Target, the ElaA protein from Gammaproteobacteria: MTWMCCQFNELSSLQLYDVLQLRSAIFVVEQDCAYQDIDGLDTHSETRHLLHYNEAGELLAYLRILAAGVSYPDVAIGRVVTAASGRGQGLGHQLLDRGINAAKSVWPEQDLYLSAQAHLQHYYQRYGFITETAEYLEDGILHVGMRWQANTEYSKSS

Starting design, a minibinder of 63 residues: RRRLEEFEAEARRARRMSYEEFREEMRRRFGGSFVDEFDEEELAEIADEYIEAILRYAARYRR

Predicted structure:
């Protein structure tokens, strides 16, 4: 039960396939949203892919971390997703907690940024993200920009 | 286009949903990654934020 944080060149072909399959199933198919999910940023050398496999070899959770300057001036967390079969087990919490810790480990002095679906603002606020923009449309869904400041005290007890 | 009217209608519809109806709508519309992890109190907060976000967005496009 494995959580792994990989650069692109550390992913096997099967791991990459699993990641893209999960992202497509949720972001394109389940959300009924036609957009270019595979956006060319997965292959940047500094990109981190955070994966969680169960004992049966099924990918249950994923997020992507982009270095500062790739998509936003700050380190960006995105593509936050859990598989339907893994829901209701607190994996969303574990995923986001591990993502923040991984980003801080790699870039300890950088703010984190994400474009959150607007209805999830309260959820992300629990982790110290603060809303800094008005609502905007992204791929037909309302979003807000949220910042995690580098000097935020992040407790691993939660 | 009709996007503003669609958002306003969506807000009115969401106000009339039960929490379980809203949970199913969120799963269908926004994916299920977080929705099944929320308890009833959390889901109520998310519903309120959803409605308020739509209304704030729509207000910026009204004359």

The site had two main parts. In one, the binder loop between helices 2 and 3 hydrogen-bonded to the target backbone at Thr82, Leu91 and Gly92, and set its Phe34 and Phe38 against the target's Leu120 and Tyr123. In the other, binder helix 3 ran from the target's Arg126, past His122 and His119, to Glu135, Leu137 and Leu142, with salt bridges at either end. All structures and binding outcomes described here were computed by a prediction model rather than measured.

Trial 1, Ile46Pro+Glu49Leu, sharply decreased predicted affinity relative to the starting design, the first incumbent. Binder Ile46 had rested on the target's His119, and Glu49 on its Gln121 and His122. The variant could not be placed reliably, so its contacts were unknown. Proline lacks the backbone NH that a helix needs and may have distorted helix 3, though it was not tested alone.

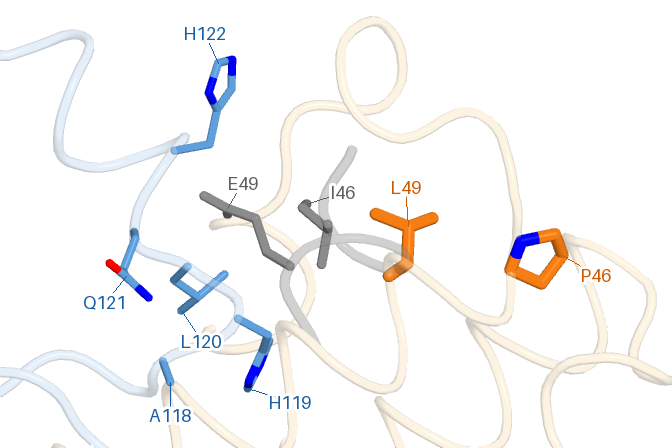
Ile46Pro+Glu49Leu laid onto the earlier design's pose, with old side chains in gray, new ones in orange and target residues, including His119, Gln121 and His122, in blue. Throughout, dashed lines are the polar contacts of just the one model drawn; the text follows the consensus of the predictions, so the two can differ.

Trial 2, Phe30Ala+Ile54Phe, decreased predicted affinity. Phe30, in binder helix 2, had lain against the target's His119 and Ile141, while Ile54 only grazed target Leu142. No dependable complex emerged. Removing a packed ring could have left a gap, and adding one at position 54 could have caused crowding.

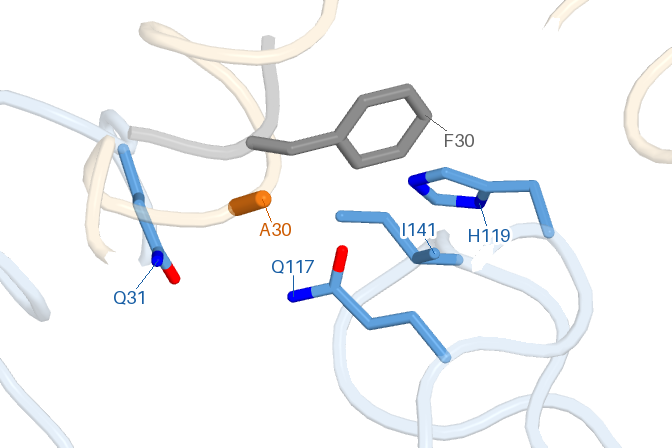
Phe30Ala beside the target's Gln31, Gln117, His119 and Ile141.

With Phe30Leu+Ala53Ile+Arg60Thr in trial 3, predicted affinity decreased, and the binding mode was uncertain. Besides replacing the Phe30 ring, these mutations altered binder residues that faced the target's Glu135. Ala53 had sat against it, and Arg60 had formed a salt bridge with its side chain and a hydrogen bond with its backbone. Threonine has neither the charge nor the reach of arginine, which offered one possible explanation.

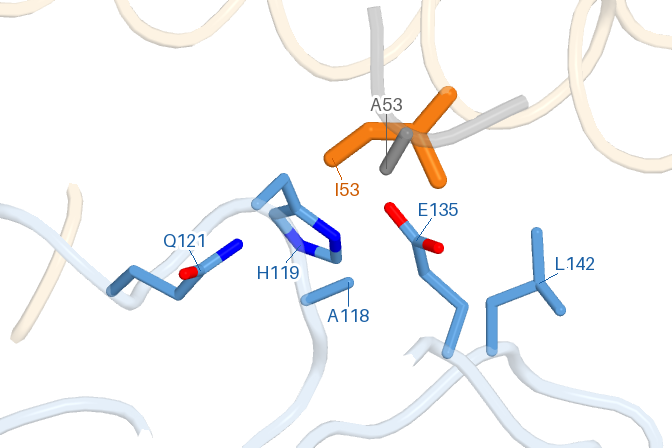
Ala53Ile with the target's His119, Gln121, Glu135 and Leu142.

Trial 4, Glu5Asp+Glu37Asp, increased predicted affinity and became the incumbent. In the binder loop, Glu37 had hydrogen-bonded to the target backbone at Leu91 and Gly92; the shorter Asp37 did so at Gly88, Gln89 and Gly92. A carboxylate suits the exposed backbone NH groups of such a glycine-rich stretch. Nearby, binder Asp36 gained a salt bridge to target Arg87, despite approaching the like-charged target Glu30, and Phe34 reached target Tyr124. Binder Phe7 lost its packing against target Leu137. Position 5 had no consistent contact before or after, so Asp37 seemed the likelier contributor, but the mutations were not separated.

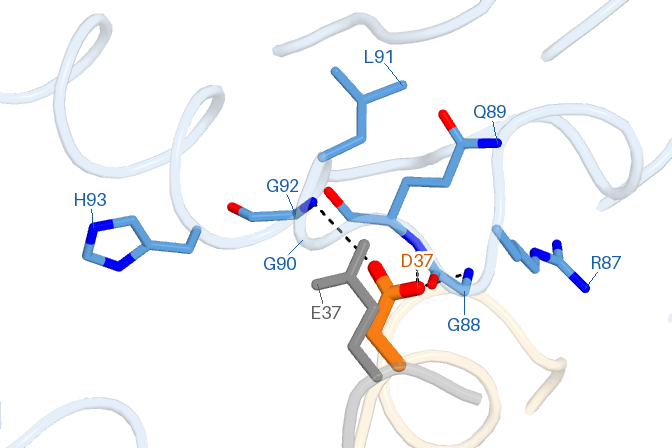
Glu37Asp alongside the target segment from Arg87 to His93.

In trial 5, Ser33Asp+Glu42Asp+Ile46Tyr brought a large decrease in predicted affinity. Binder Ser33 had touched the target's Val81 and hydrogen-bonded to its Thr82 backbone, Glu42 had paired with target Arg126, and Ile46 had met target His119. Without a trustworthy model of the variant, the cause remained open. Aspartate's side chain normally cannot donate a hydrogen bond as serine's can, a shorter acid might have missed Arg126, and tyrosine might have been too bulky.

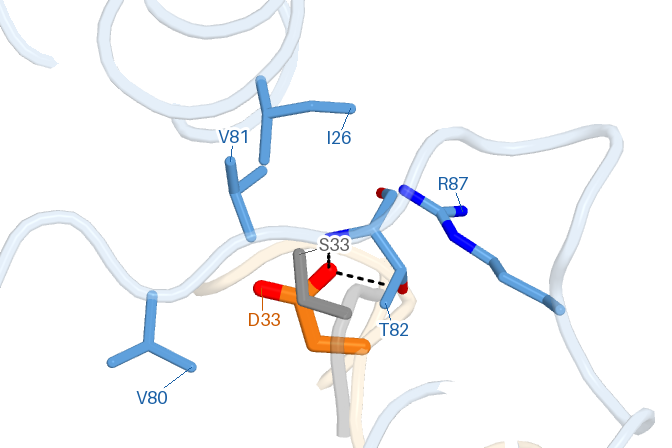
Ser33Asp among the target's Ile26, Val80, Val81, Thr82 and Arg87.

Trial 6, Asp36Met+Arg60Lys, decreased predicted affinity steeply and left the binder without a well-defined position. Methionine could not reproduce the salt bridge from Asp36 to the target's Arg87. Lysine kept the charge of Arg60 but lacked its broad guanidinium group, which may have mattered for the contacts with target Ala134 and Glu135.

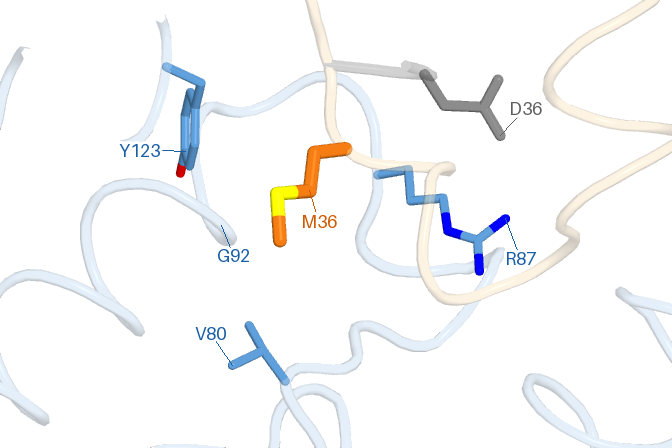
Asp36Met laid onto the earlier design's pose, near the target's Val80, Arg87, Gly92 and Tyr123.

Trial 7 combined Phe34Gly+Ile46Val+Glu49Ser, and predicted affinity decreased. Binder Phe34 had nestled among the target's Val80, Leu120, Tyr123 and Tyr124, whereas glycine made no lasting contact, and neighboring Ser33 lost its packing and side-chain hydrogen bond at target Val81 and Thr82. In helix 3, Val46 still met target His119, and Ser49 kept a hydrogen bond to target His122 while losing that to Gln121. The heavier losses in the loop pointed to the missing ring as the probable cause.

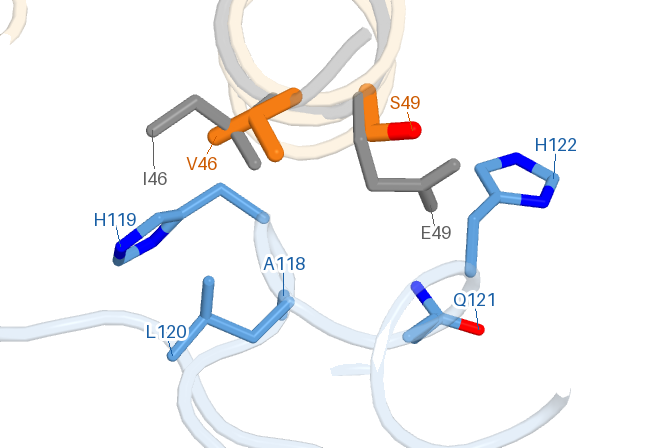
Ile46Val+Glu49Ser facing the target segment from Ala118 to His122.

Phe38Leu+Arg60Tyr, in trial 8, greatly decreased predicted affinity, and no reliable arrangement was found. Binder Phe38 had shared the target's Leu120 and Tyr123 with Phe34, and leucine may have covered that surface less well. Tyrosine at position 60 also removed a positive partner for the target's Glu135.

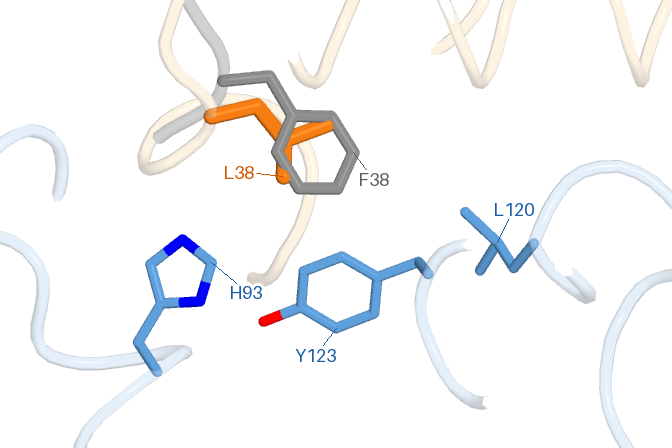
Phe38Leu next to the target's His93, Leu120 and Tyr123.

Trial 9, Glu10Asn+Asp36Glu+Arg60Pro, produced a large decrease in predicted affinity, with no credible complex to inspect. Binder Glu10 had made no regular target contact, and Glu36 preserved the charge that had paired with target Arg87, on a longer side chain. Proline was the most suspect substitution, since it removed the Arg60 salt bridge to target Glu135 and could have frayed the end of helix 3.

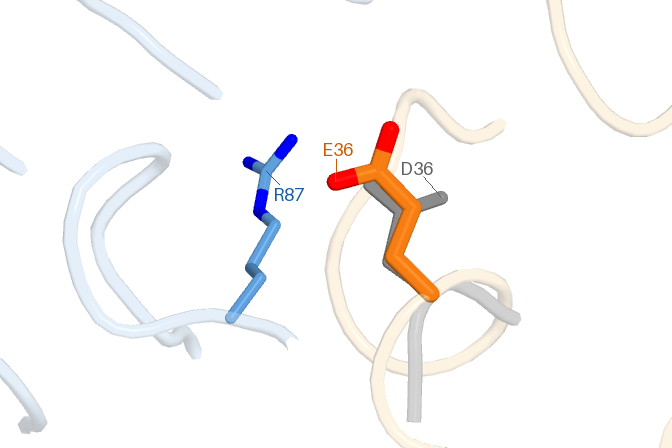
Asp36Glu and the target's Arg87.

For Phe30Ile+Glu49Asp, trial 10, predicted affinity decreased. Binder Ile30 stayed against the target's Gln117 and His119 and added a backbone hydrogen bond to its Gln31, but no longer reached its Ile141. Asp49 hydrogen-bonded to the backbone and side chain of target His122 and let go of Gln121. Packing was also lost between binder Phe34 and target Tyr124, and between binder Arg60 and target Glu135. The new polar contacts apparently did not compensate.

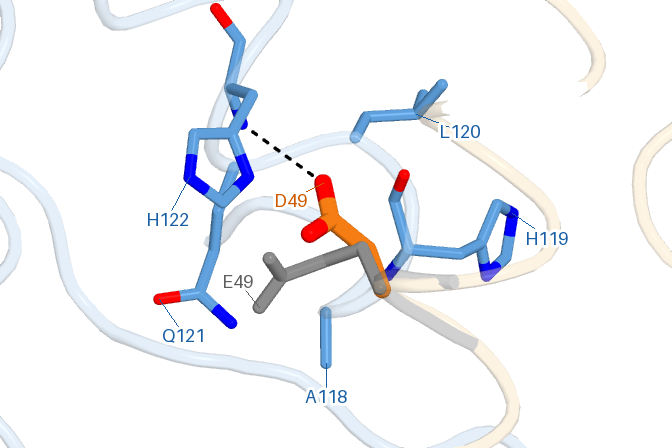
Glu49Asp beside the target's His119, Gln121 and His122.

In trial 11, Ile46Val+Tyr61Asn increased predicted affinity, and both mutations were carried forward. Binder Val46 rested on the target's His119 as isoleucine had, and neither residue at position 61 made a persistent target contact. Binder Glu49 came near the like-charged target Glu135, and Arg60 lost its packing against that residue. These contacts did not explain the gain.

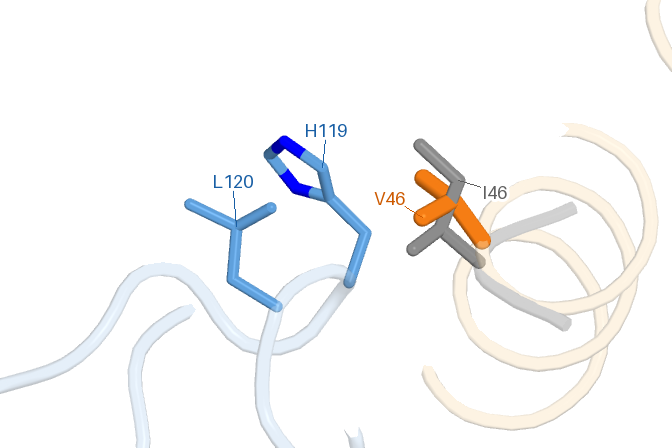
Ile46Val with the target's His119 and Leu120.

Trial 12, Ser33Asn+Glu49Ala+Ile54Leu, gave an increase in predicted affinity and replaced the incumbent. Binder Asn33 retained serine's packing against the target's Val81 and its hydrogen bond to the Thr82 backbone, while also reaching target Ile26 and the Val80 backbone. A neutral amide, able to donate and accept hydrogen bonds, plausibly suited this exposed main chain. Ala49 gave up hydrogen bonds to the target's Gln121 and His122 but still touched His119 and His122, and it removed a negative charge from near target Glu135. Leu54 settled against target Leu142, which isoleucine had only brushed. Any of these might have outweighed the contacts lost elsewhere, those of binder Phe30, Phe34 and Asp37 with target Gln117, Tyr124 and Gln89, respectively.

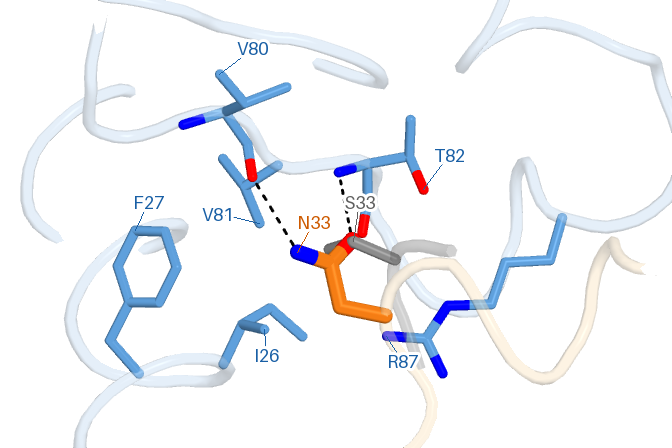
Ser33Asn among the target's Ile26, Phe27, Val80, Val81 and Thr82.

Trial 13, Phe7Leu+Tyr19Pro+Asp36Gly, decreased predicted affinity. Glycine forfeited the salt bridge from binder Asp36 to the target's Arg87 and only skimmed that residue and Gly88. Leu7 lost the faint contact of Phe7 with target Leu137 and Leu142, although Phe34 newly touched target Gly92. Position 19 made no sustained target contact, but proline could have disturbed helix 2.

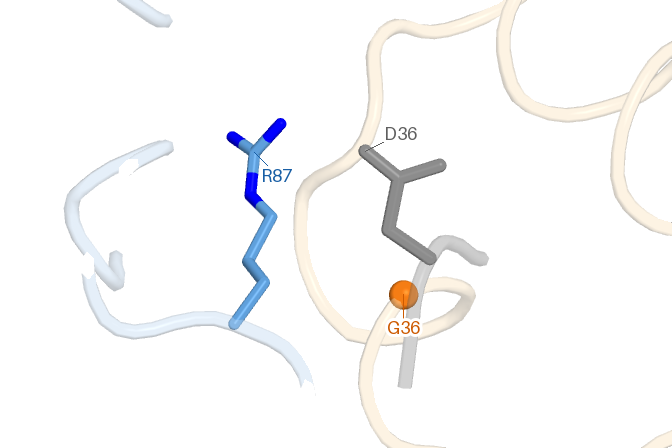
Asp36Gly beside the target's Arg87.

With Met26Ile+Asp36Gly in trial 14, predicted affinity decreased. The salt bridge to target Arg87 disappeared again, as did the marginal contact of binder Met26 with target His119. Binder Asn33 also lost its hold on the target's Ile26, Val81 and Thr82, suggesting that flexible glycine had loosened the loop. New contacts from binder Arg29 to target Gln31 and from Phe7 to target Leu137 were evidently not enough.

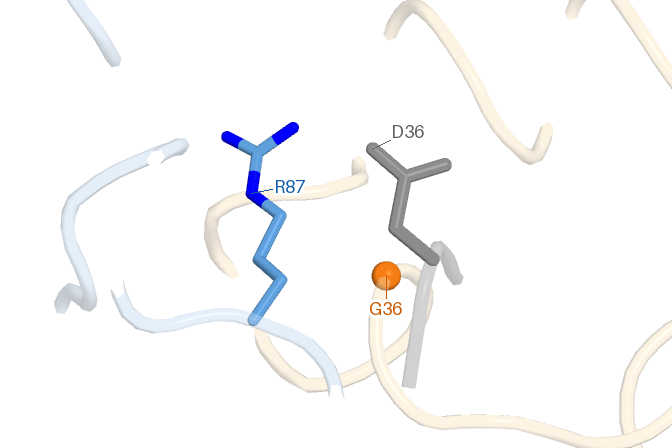
Asp36Gly in this variant, with the target's Arg87.

Trial 15, Phe7Leu+Met26Ile+Asp36Gly, decreased predicted affinity sharply. Binder Gly36 lacked the salt bridge and Ile26 made no stable contact, while in helix 3 Ala49 came away from target His122 and Ala53 from target Glu135. Only Phe7Leu distinguished this variant from that of trial 14, so it appeared to deepen the loss in this background. Because Leu7 itself lay against target Leu137, its effect may have been indirect, through the packing of the binder's helices.

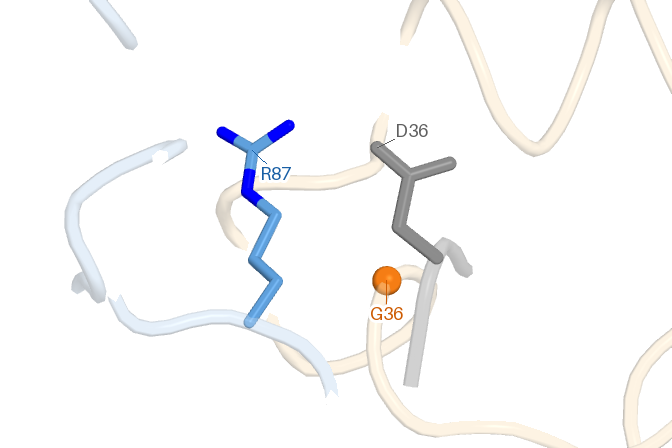
The Asp36Gly position and the target's Arg87.

In trial 16, Phe34Val+Val46Ser led to a decrease in predicted affinity. Binder Val34 still met the target's Leu120 and Tyr123 but fell short of its Val80. Ser46 traded packing against target His119 for a hydrogen bond to its backbone, and Ala49 lost contact with target His119 and His122. Binder Phe7 and Asp37 gained contacts, but the reduced nonpolar packing in both parts of the site probably mattered more.

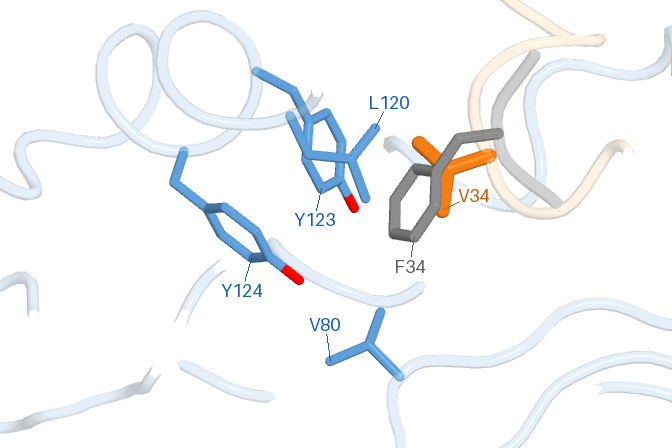
Phe34Val with the target's Val80, Leu120, Tyr123 and Tyr124.

The best design overall came from trial 12: RRRLDEFEAEARRARRMSYEEFREEMRRRFGGNFVDDFDEEELAEVADAYIEALLRYAARNRR

It carried Glu5Asp+Ser33Asn+Glu37Asp+Ile46Val+Glu49Ala+Ile54Leu+Tyr61Asn. Its predicted affinity was far above that of the starting design, and its interface was modelled with confidence.

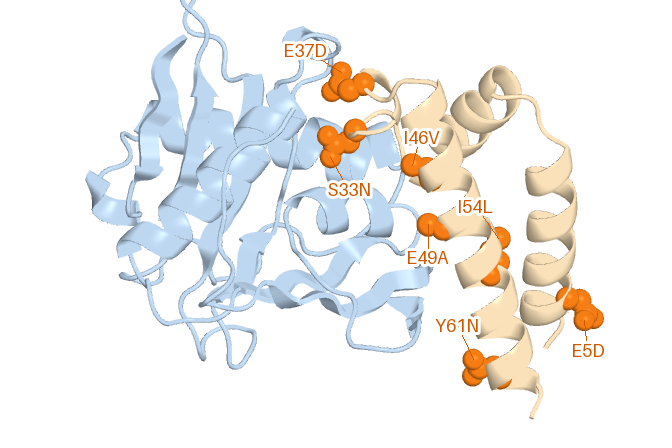
The whole final complex, with the target in pale blue, the binder in pale orange and the side chains that differ from the start as orange spheres.

In the binder loop, the predictions favored aromatic rings at positions 34 and 38 over the target's Leu120 and Tyr123, with short polar side chains around them. These were a neutral amide at 33 for the target backbone at Val80 and Thr82, an aspartate at 36 for target Arg87, and another at 37 for the target backbone around Gly88. Around the target's His119, they favored nonpolar packing from binder Phe30, Val46, Ala49 and Tyr50, continued by Leu54 and Tyr57 at target Leu142. The preferred helix 3 matched the target's charges, offering Glu42 and Glu45 to Arg126, and Arg56 and Arg60 to Glu135.

Because mutations always came in groups, these preferences were inferences, and some positions, including 50, 56 and 57, were never varied. Still, every variant that replaced binder Phe30, Phe34, Asp36, Phe38 or Arg60 had lower predicted affinity, as did the one with aspartate at 33 and 42 and tyrosine at 46. The predictions favored keeping those rings and salt bridges, and avoiding glycine at loop positions 34 and 36 and proline in the helices.